Biochemist: The target is a PqqD family protein from Deinococcus: MNQKYEVNPDVLVTDLDDELALLDPHTSRMYTLNAVGRAIWQALRVGGKREDQLVQVVTQEFDVAASQAQADIRTLLGDLDREGLVRRV
The starting nanobody, numbered sequentially: EVQLVESGGGLVQPGGSLRLSCAASGRIFSTHRMGWFRQAPGKGRELVASIRSSDDRTYYPDSVEGRFTISRDNAKRMVYLQMNSLRAEDTAVYYCAAFRNITDPDGDSYWGQGTQVTVSS

This is the structural model for those sequences.
Amino acid sequence: MNQKYEVNPDVLVTDLDDELALLDPHTSRMYTLNAVGRAIWQALRVGGKREDQLVQVVTQEFDVAASQAQADIRTLLGDLDREGLVRRV
Amino acid sequence: EVQLVESGGGLVQPGGSLRLSCAASGRIFSTHRMGWFRQAPGKGRELVASIRSSDDRTYYPDSVEGRFTISRDNAKRMVYLQMNSLRAEDTAVYYCAAFRNITDPDGDSYWGQGTQVTVSS
């Protein structure tokens, strides 16, 4: 069963053009996401997405192989979930 | 490692200027995006400037664009916020901040203790 993810709506977001700044107001932790992470976050804000849907987003926007995109997305989603910045749905 | 330490706050008249300073540890200074937040009484923290360590690219919200300038001194490992044309609505506690890169498993984010800026006639 493919897991979907969506952004935690409480996270405060500032677009820094090429990066994204995130502030969790509950923990006071601050994060940056690079250009690929920014694209993934923006896709998740539109609605819940599976990993394979995010691979499509990344490979359409960036010059990267699908297998590399899948590995990077899996790692990023794990990091975001661990920090409470996304939710599994 | 040594945390973030702010200085330079104070009382200033409308239209005046202040320069805030933030001393950061060498590791934080070279690896983190740095920024300044402010928090007015009864409000949340608002990002007012940031600077990327790799290329010094800056960000400002519209509320301070053209009045505030963030900069770095690499030799002293200092981040500065030059605030010009200050207004009463700029009154707040100002915090130096360091962002965690989400992909750094050993990194953390950091806040300074804050420095009060009061703009009053």

Structural biologist: All structures and outcomes here are computed, not measured, and real binding may differ.

Biochemist: True or false: Arg33→Lys/Ala97→Phe binds about as well as the start.

Structural biologist: False; predicted binding is far worse. Arg33 in CDR1 formed a salt bridge with target Glu19, and Ala97 in CDR3 touched target Met30. No reliable pose emerges, leaving the cause unclear.

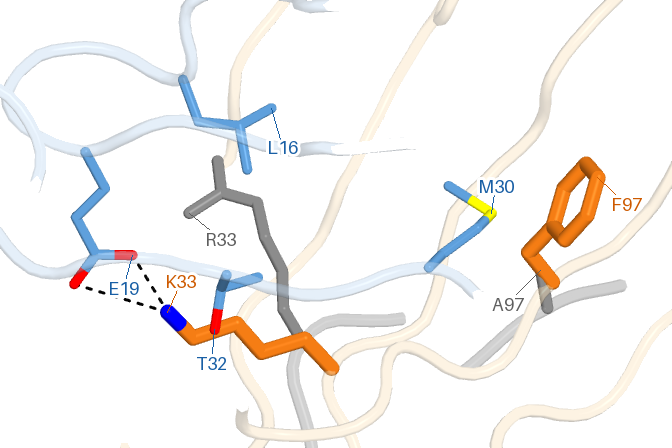
Arg33→Lys/Ala97→Phe near target Glu19 and Met30, with old side chains gray, new ones orange and target residues blue. Throughout, dashed lines are the polar contacts of just the one model drawn; the discussion ignores those that don't recur across predictions.

Biochemist: Assume Thr103→Val/Ser109→Thr. Does binding drop?

Structural biologist: Yes, steeply, in the prediction. In CDR3, Thr103 grazed target Asp79, while Ser109 hydrogen-bonded to target Met30's backbone. The mutant cannot be placed confidently.

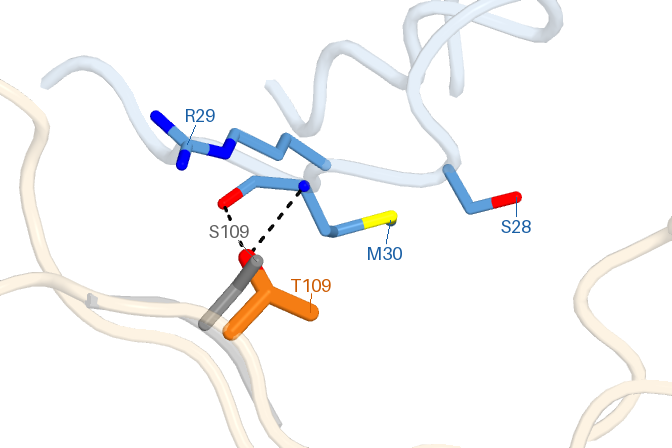
Ser109→Thr near target Ser28, Arg29 and Met30.

Biochemist: Should Phe99→Ile/Asn101→Leu keep, gain or lose binding?

Structural biologist: It is predicted to gain, becoming the current lead. In CDR3, Ile99 keeps target Met30 and Tyr31 but releases Ala21 and Thr32. Leu101 rests against target Thr32 and Asn34, where asparagine only brushed Thr32. Binder His32 also gains a hydrogen bond to target Glu19. Either change could be responsible.

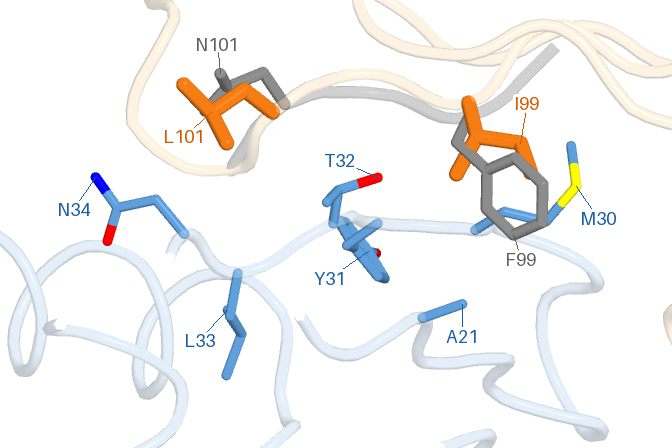
Phe99→Ile/Asn101→Leu near target Met30, Tyr31, Thr32 and Asn34.

Biochemist: My colleague thinks Ile102→Tyr/Thr103→His binds more poorly than the current lead. Does it?

Structural biologist: Yes, far more poorly, as modelled. Tyr102 keeps isoleucine's contacts with target Tyr31, Leu33, Asp79 and Leu80, adding Leu76, and His103 hydrogen-bonds to Asp79. These gains don't explain the loss.

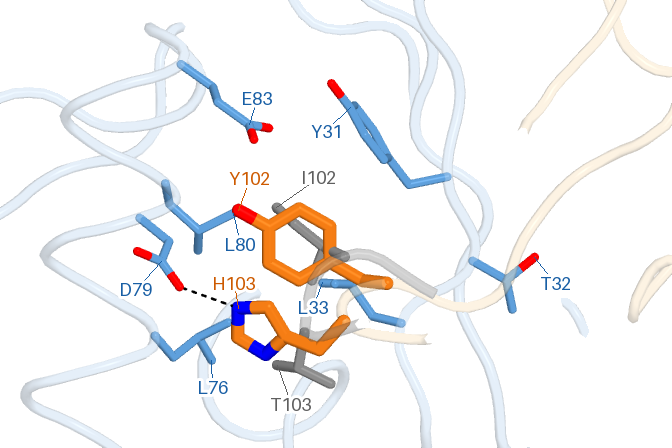
Ile102→Tyr/Thr103→His near target Tyr31, Leu76 and Asp79.

Biochemist: Is Arg100→Lys tighter or looser than the current lead?

Structural biologist: Predicted looser. Lysine preserves this CDR3 position's backbone pairing with target Thr32 and adds packing against Tyr31. However, binder His32 loses target Glu19 and Thr32, which may be the cost.

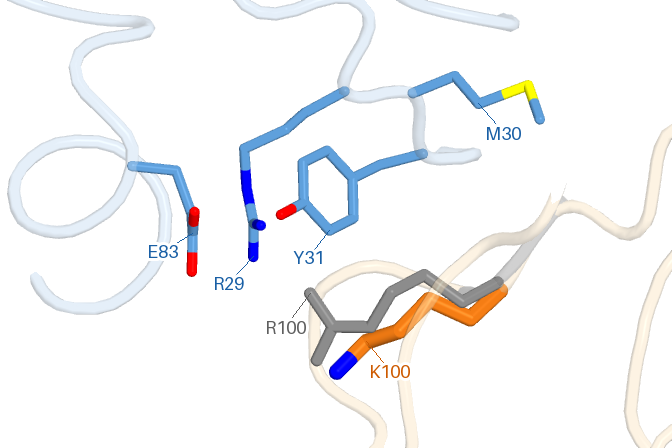
Arg100→Lys near target Met30, Tyr31 and Glu83.

Biochemist: Say what Arg33→Lys/Ser50→Asn does to the interaction.

Structural biologist: It is predicted to loosen greatly, with no dependable pose. Arg33 lay against target Leu16 and paired with Glu19; Ser50 in CDR2 skimmed Leu16. Lysine keeps the charge but may lack the necessary reach.

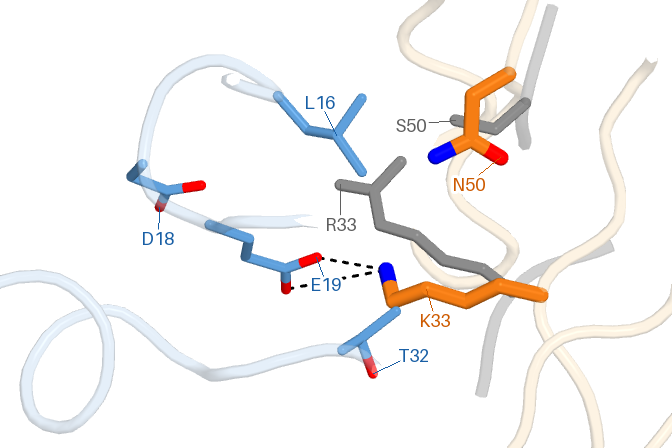
Arg33→Lys/Ser50→Asn near target Leu16 and Glu19.

Biochemist: True or false: Ile99→Leu/Ile102→Pro matches the current lead.

Structural biologist: False; it is computed to bind far worse. Leu99 adds target Ala21 and Thr32, but Pro102 loses the backbone hydrogen bond to Thr32. Proline has no amide hydrogen to donate, a plausible cause.

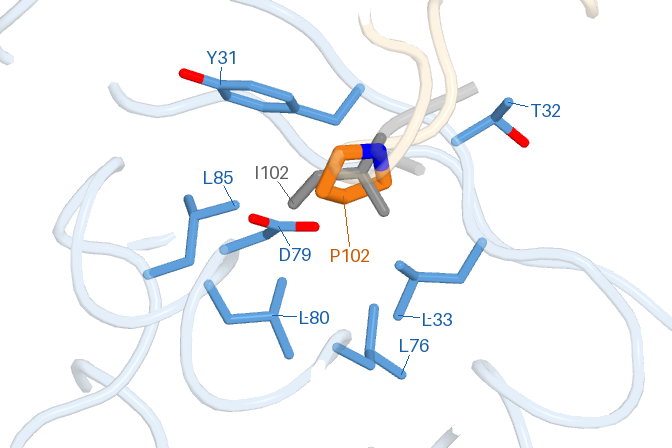
Ile102→Pro near target Tyr31, Thr32 and Leu33.

Biochemist: With Arg52→Asp/Ala98→Leu, would binding fall?

Structural biologist: Yes, the predicted fall is large, and placement is uncertain. Arg52 in CDR2 formed salt bridges with target Asp18 and Glu19, which would probably repel aspartate. Ala98 in CDR3 hardly reached target Met30, though leucine could contribute too.

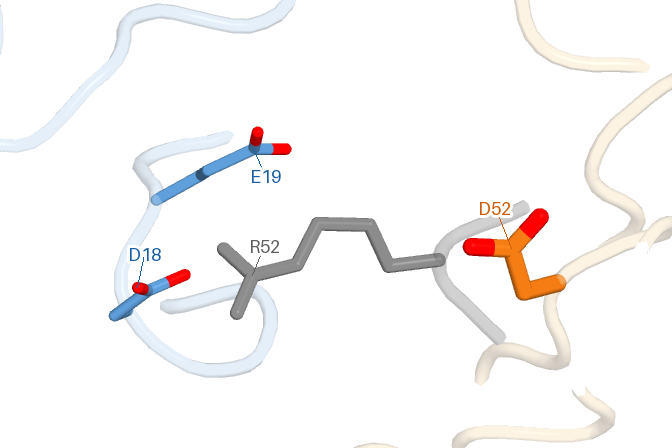
Arg52→Asp near target Asp18 and Glu19.

Biochemist: Is His32→Asn/Ile99→Val expected to keep, gain or lose binding?

Structural biologist: To lose heavily, with no credible pose. His32 in CDR1 hydrogen-bonded to target Glu19, and Ile99 covered target Met30 and Tyr31. The smaller replacements may fall short of those partners.

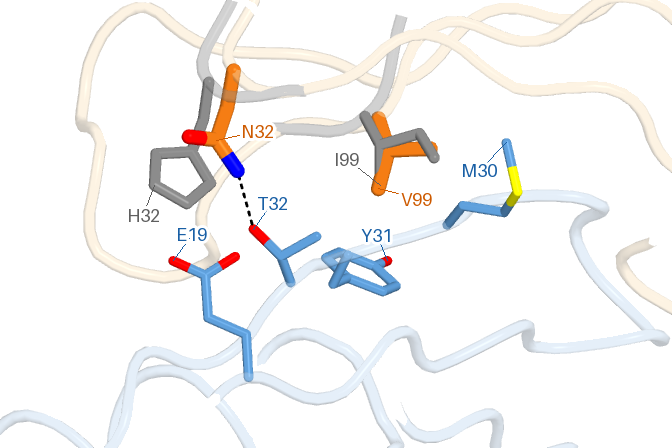
His32→Asn/Ile99→Val near target Glu19, Met30 and Tyr31.

Biochemist: Is my colleague right that Arg100→Tyr/Asp108→Asn binds more weakly?

Structural biologist: Yes, much more weakly, by prediction. Tyr100 retains the backbone bond to target Thr32, and CDR3's previously unengaged position 108 hydrogen-bonds to target Arg29. Lost packing, of binder Tyr59 on target Thr14 and binder Ala97 on target Met30, might outweigh that.

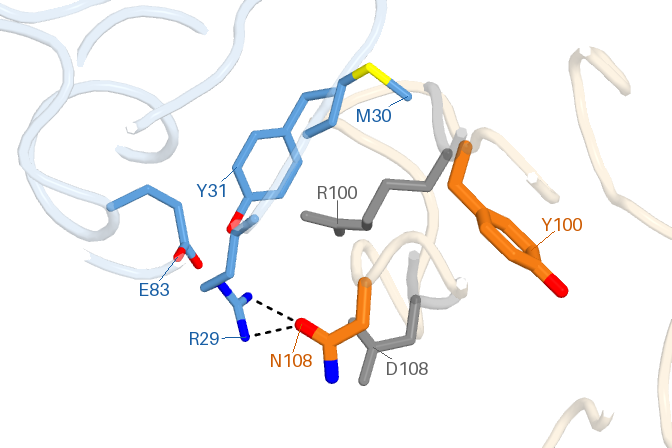
Arg100→Tyr/Asp108→Asn near target Arg29 and Tyr31.

Biochemist: Tighter or looser with Arg33→Gly/Ile99→Leu?

Structural biologist: Far looser, as computed, without a trustworthy pose. Glycine cannot replace arginine's salt bridge to target Glu19, but leucine, replacing isoleucine beside target Met30, may share the blame.

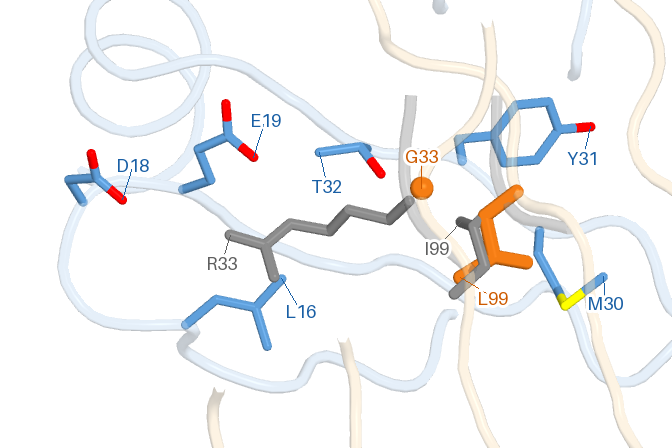
Arg33→Gly/Ile99→Leu laid onto the earlier design's pose, near target Glu19 and Met30.

Biochemist: What does Arg33→Lys/Arg52→Lys do?

Structural biologist: It sharply weakens predicted binding and leaves the pose unresolved. The arginines gripped target Asp18 and Glu19 between them. Charge is conserved, so arginine's length and forked hydrogen-bonding tip probably matter at one or both positions.

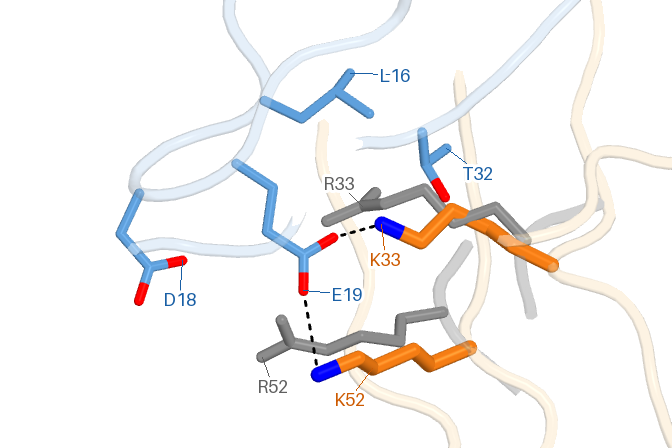
Arg33→Lys/Arg52→Lys near target Asp18 and Glu19.

Biochemist: True or false: Ile102→Tyr alone equals the current lead.

Structural biologist: False; predicted binding is far worse. Tyrosine keeps isoleucine's contacts, reaches target Leu76 and hydrogen-bonds to Asp79. The contacts show no defect; perhaps burying a hydroxyl among the target's leucines is costly.

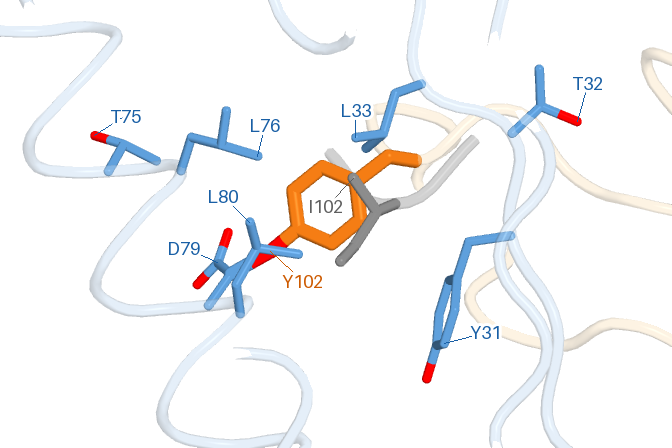
Ile102→Tyr near target Leu76, Asp79 and Leu80.

Biochemist: Suppose Leu101→Ser/Ser109→Asn. Does binding decline?

Structural biologist: Yes, the modelled decline is large. Asn109 preserves serine's contacts with target Met30, but Ser101 loses target Asn34 and scarcely meets Thr32. Binder His32 also releases target Glu19. Leucine's bulk may support this area.

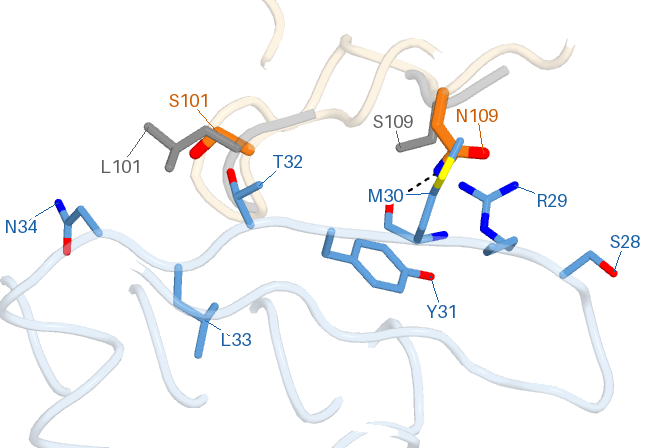
Leu101→Ser/Ser109→Asn near target Met30, Thr32 and Asn34.

Biochemist: Would Arg33→Gln/Tyr59→Arg keep, gain or lose binding?

Structural biologist: A large loss is predicted, with no convincing pose. Glutamine lacks the charge that paired with target Glu19, and CDR2 loses the ring that covered target Thr14 and Leu16. Either could matter.

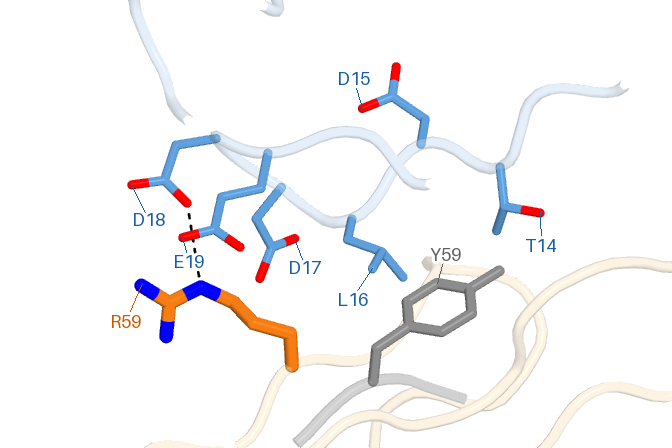
Tyr59→Arg near target Thr14 and Leu16.

Biochemist: My colleague expects poorer binding from Ala97→Val. Do you agree?

Structural biologist: No, it is predicted to bind more strongly and becomes the current lead. Valine still touches target Met30, probably filling the space better. In the binder's framework, Phe37 and Arg45 now meet target Leu23, and Arg45 hydrogen-bonds to target Ser28.

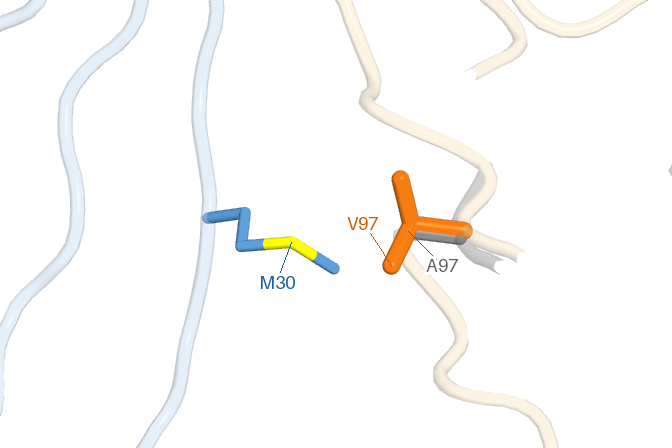
Ala97→Val beside target Met30.

Biochemist: Against that lead, is Arg57→Glu/Ile102→Ala tighter or looser?

Structural biologist: Much looser, and differently docked, in the prediction. CDR2 loses Arg57's salt bridge to target Asp18, while Ala102 abandons target Tyr31, Leu33 and Leu80 for Val11, Val13 and Trp41. Reversed charge and reduced bulk could both undermine the original pose.

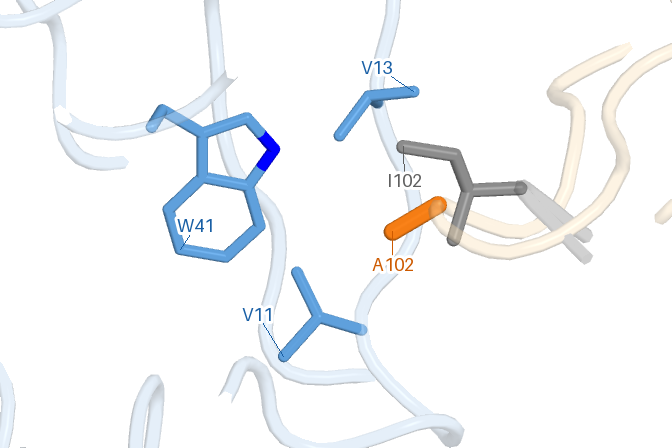
Ile102→Ala near target Val11, Val13 and Trp41, with the old binder laid onto the new pose.

Biochemist: Say how Thr103→Tyr/Ser109→Phe affects the interaction.

Structural biologist: It loosens considerably, as modelled. Tyr103 hydrogen-bonds to target Asn34, and Phe109 lies against target Arg29 and Tyr31. But position 109 loses its hydrogen bond to target Met30, and binder Trp111 leaves that methionine, possibly a poor trade.

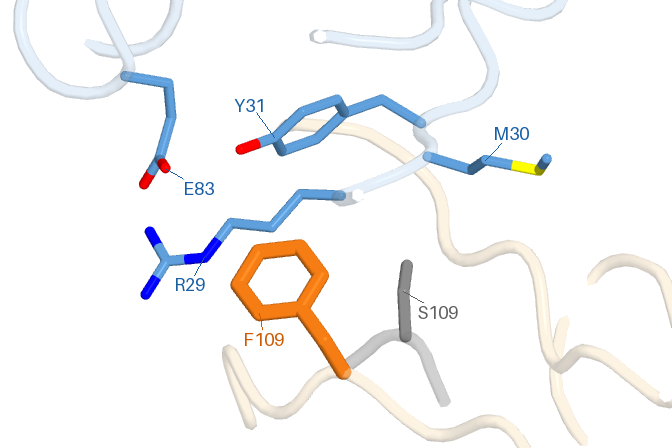
Ser109→Phe near target Arg29, Met30 and Tyr31.

Biochemist: True or false: Arg100→Lys/Ile102→Phe binds about like the current lead.

Structural biologist: False; it is predicted to bind better and is carried forward. Both positions keep their backbone bonds to target Thr32. Lys100 adds target Tyr31, while Phe102 extends isoleucine's contacts to target Leu76, Glu83 and Leu85. A ring without tyrosine's hydroxyl may suit this largely hydrophobic patch. Lysine alone hurt an earlier lead, which points toward phenylalanine without isolating it.

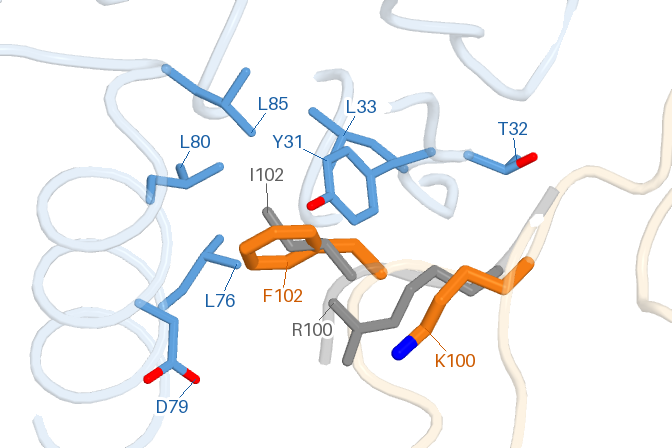
Arg100→Lys/Ile102→Phe near target Tyr31, Leu76, Leu80 and Leu85.

Biochemist: Which design is best overall?

Structural biologist: That mutant, carrying Ala97→Val/Phe99→Ile/Arg100→Lys/Asn101→Leu/Ile102→Phe. Its predicted binding is far better than the start's, with a confidently modelled interface.
Its sequence: EVQLVESGGGLVQPGGSLRLSCAASGRIFSTHRMGWFRQAPGKGRELVASIRSSDDRTYYPDSVEGRFTISRDNAKRMVYLQMNSLRAEDTAVYYCVAIKLFTDPDGDSYWGQGTQVTVSS

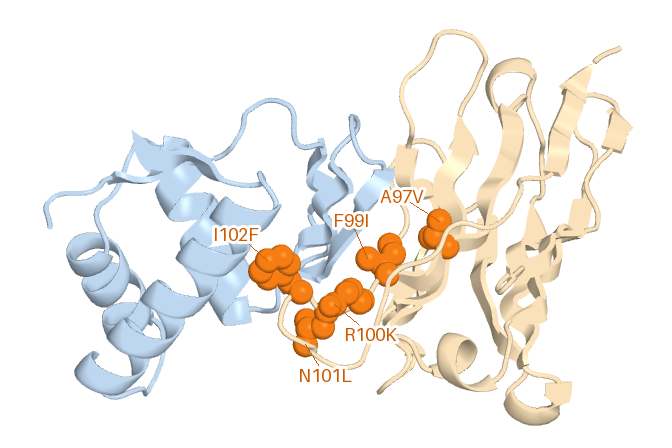
The final complex, target pale blue and binder pale orange, with side chains that differ from the start as orange spheres.

Biochemist: What does this target want from a binder?

Structural biologist: The predictions favor arginines at binder positions 33, 52 and 57 facing the target's acidic loop, Asp17 to Glu19, supported by binder His32 and Tyr59. Along the target strand from Met30 to Leu33, they favor aliphatic Val97, Ile99 and Leu101 in CDR3, backbone pairing from positions 100 and 102, and a small hydrogen-bonding residue at 109. Binder Phe102 supplies hydrophobic bulk against the target's helical Leu76 and Leu80, while framework Phe37, Arg45 and Trp111 cover target Leu23.

They disfavor tyrosine at 102. With less certainty, because those changes came in pairs, they also disfavor proline or alanine there, an aromatic at 109, and replacing the arginines facing the acidic loop, even with lysine.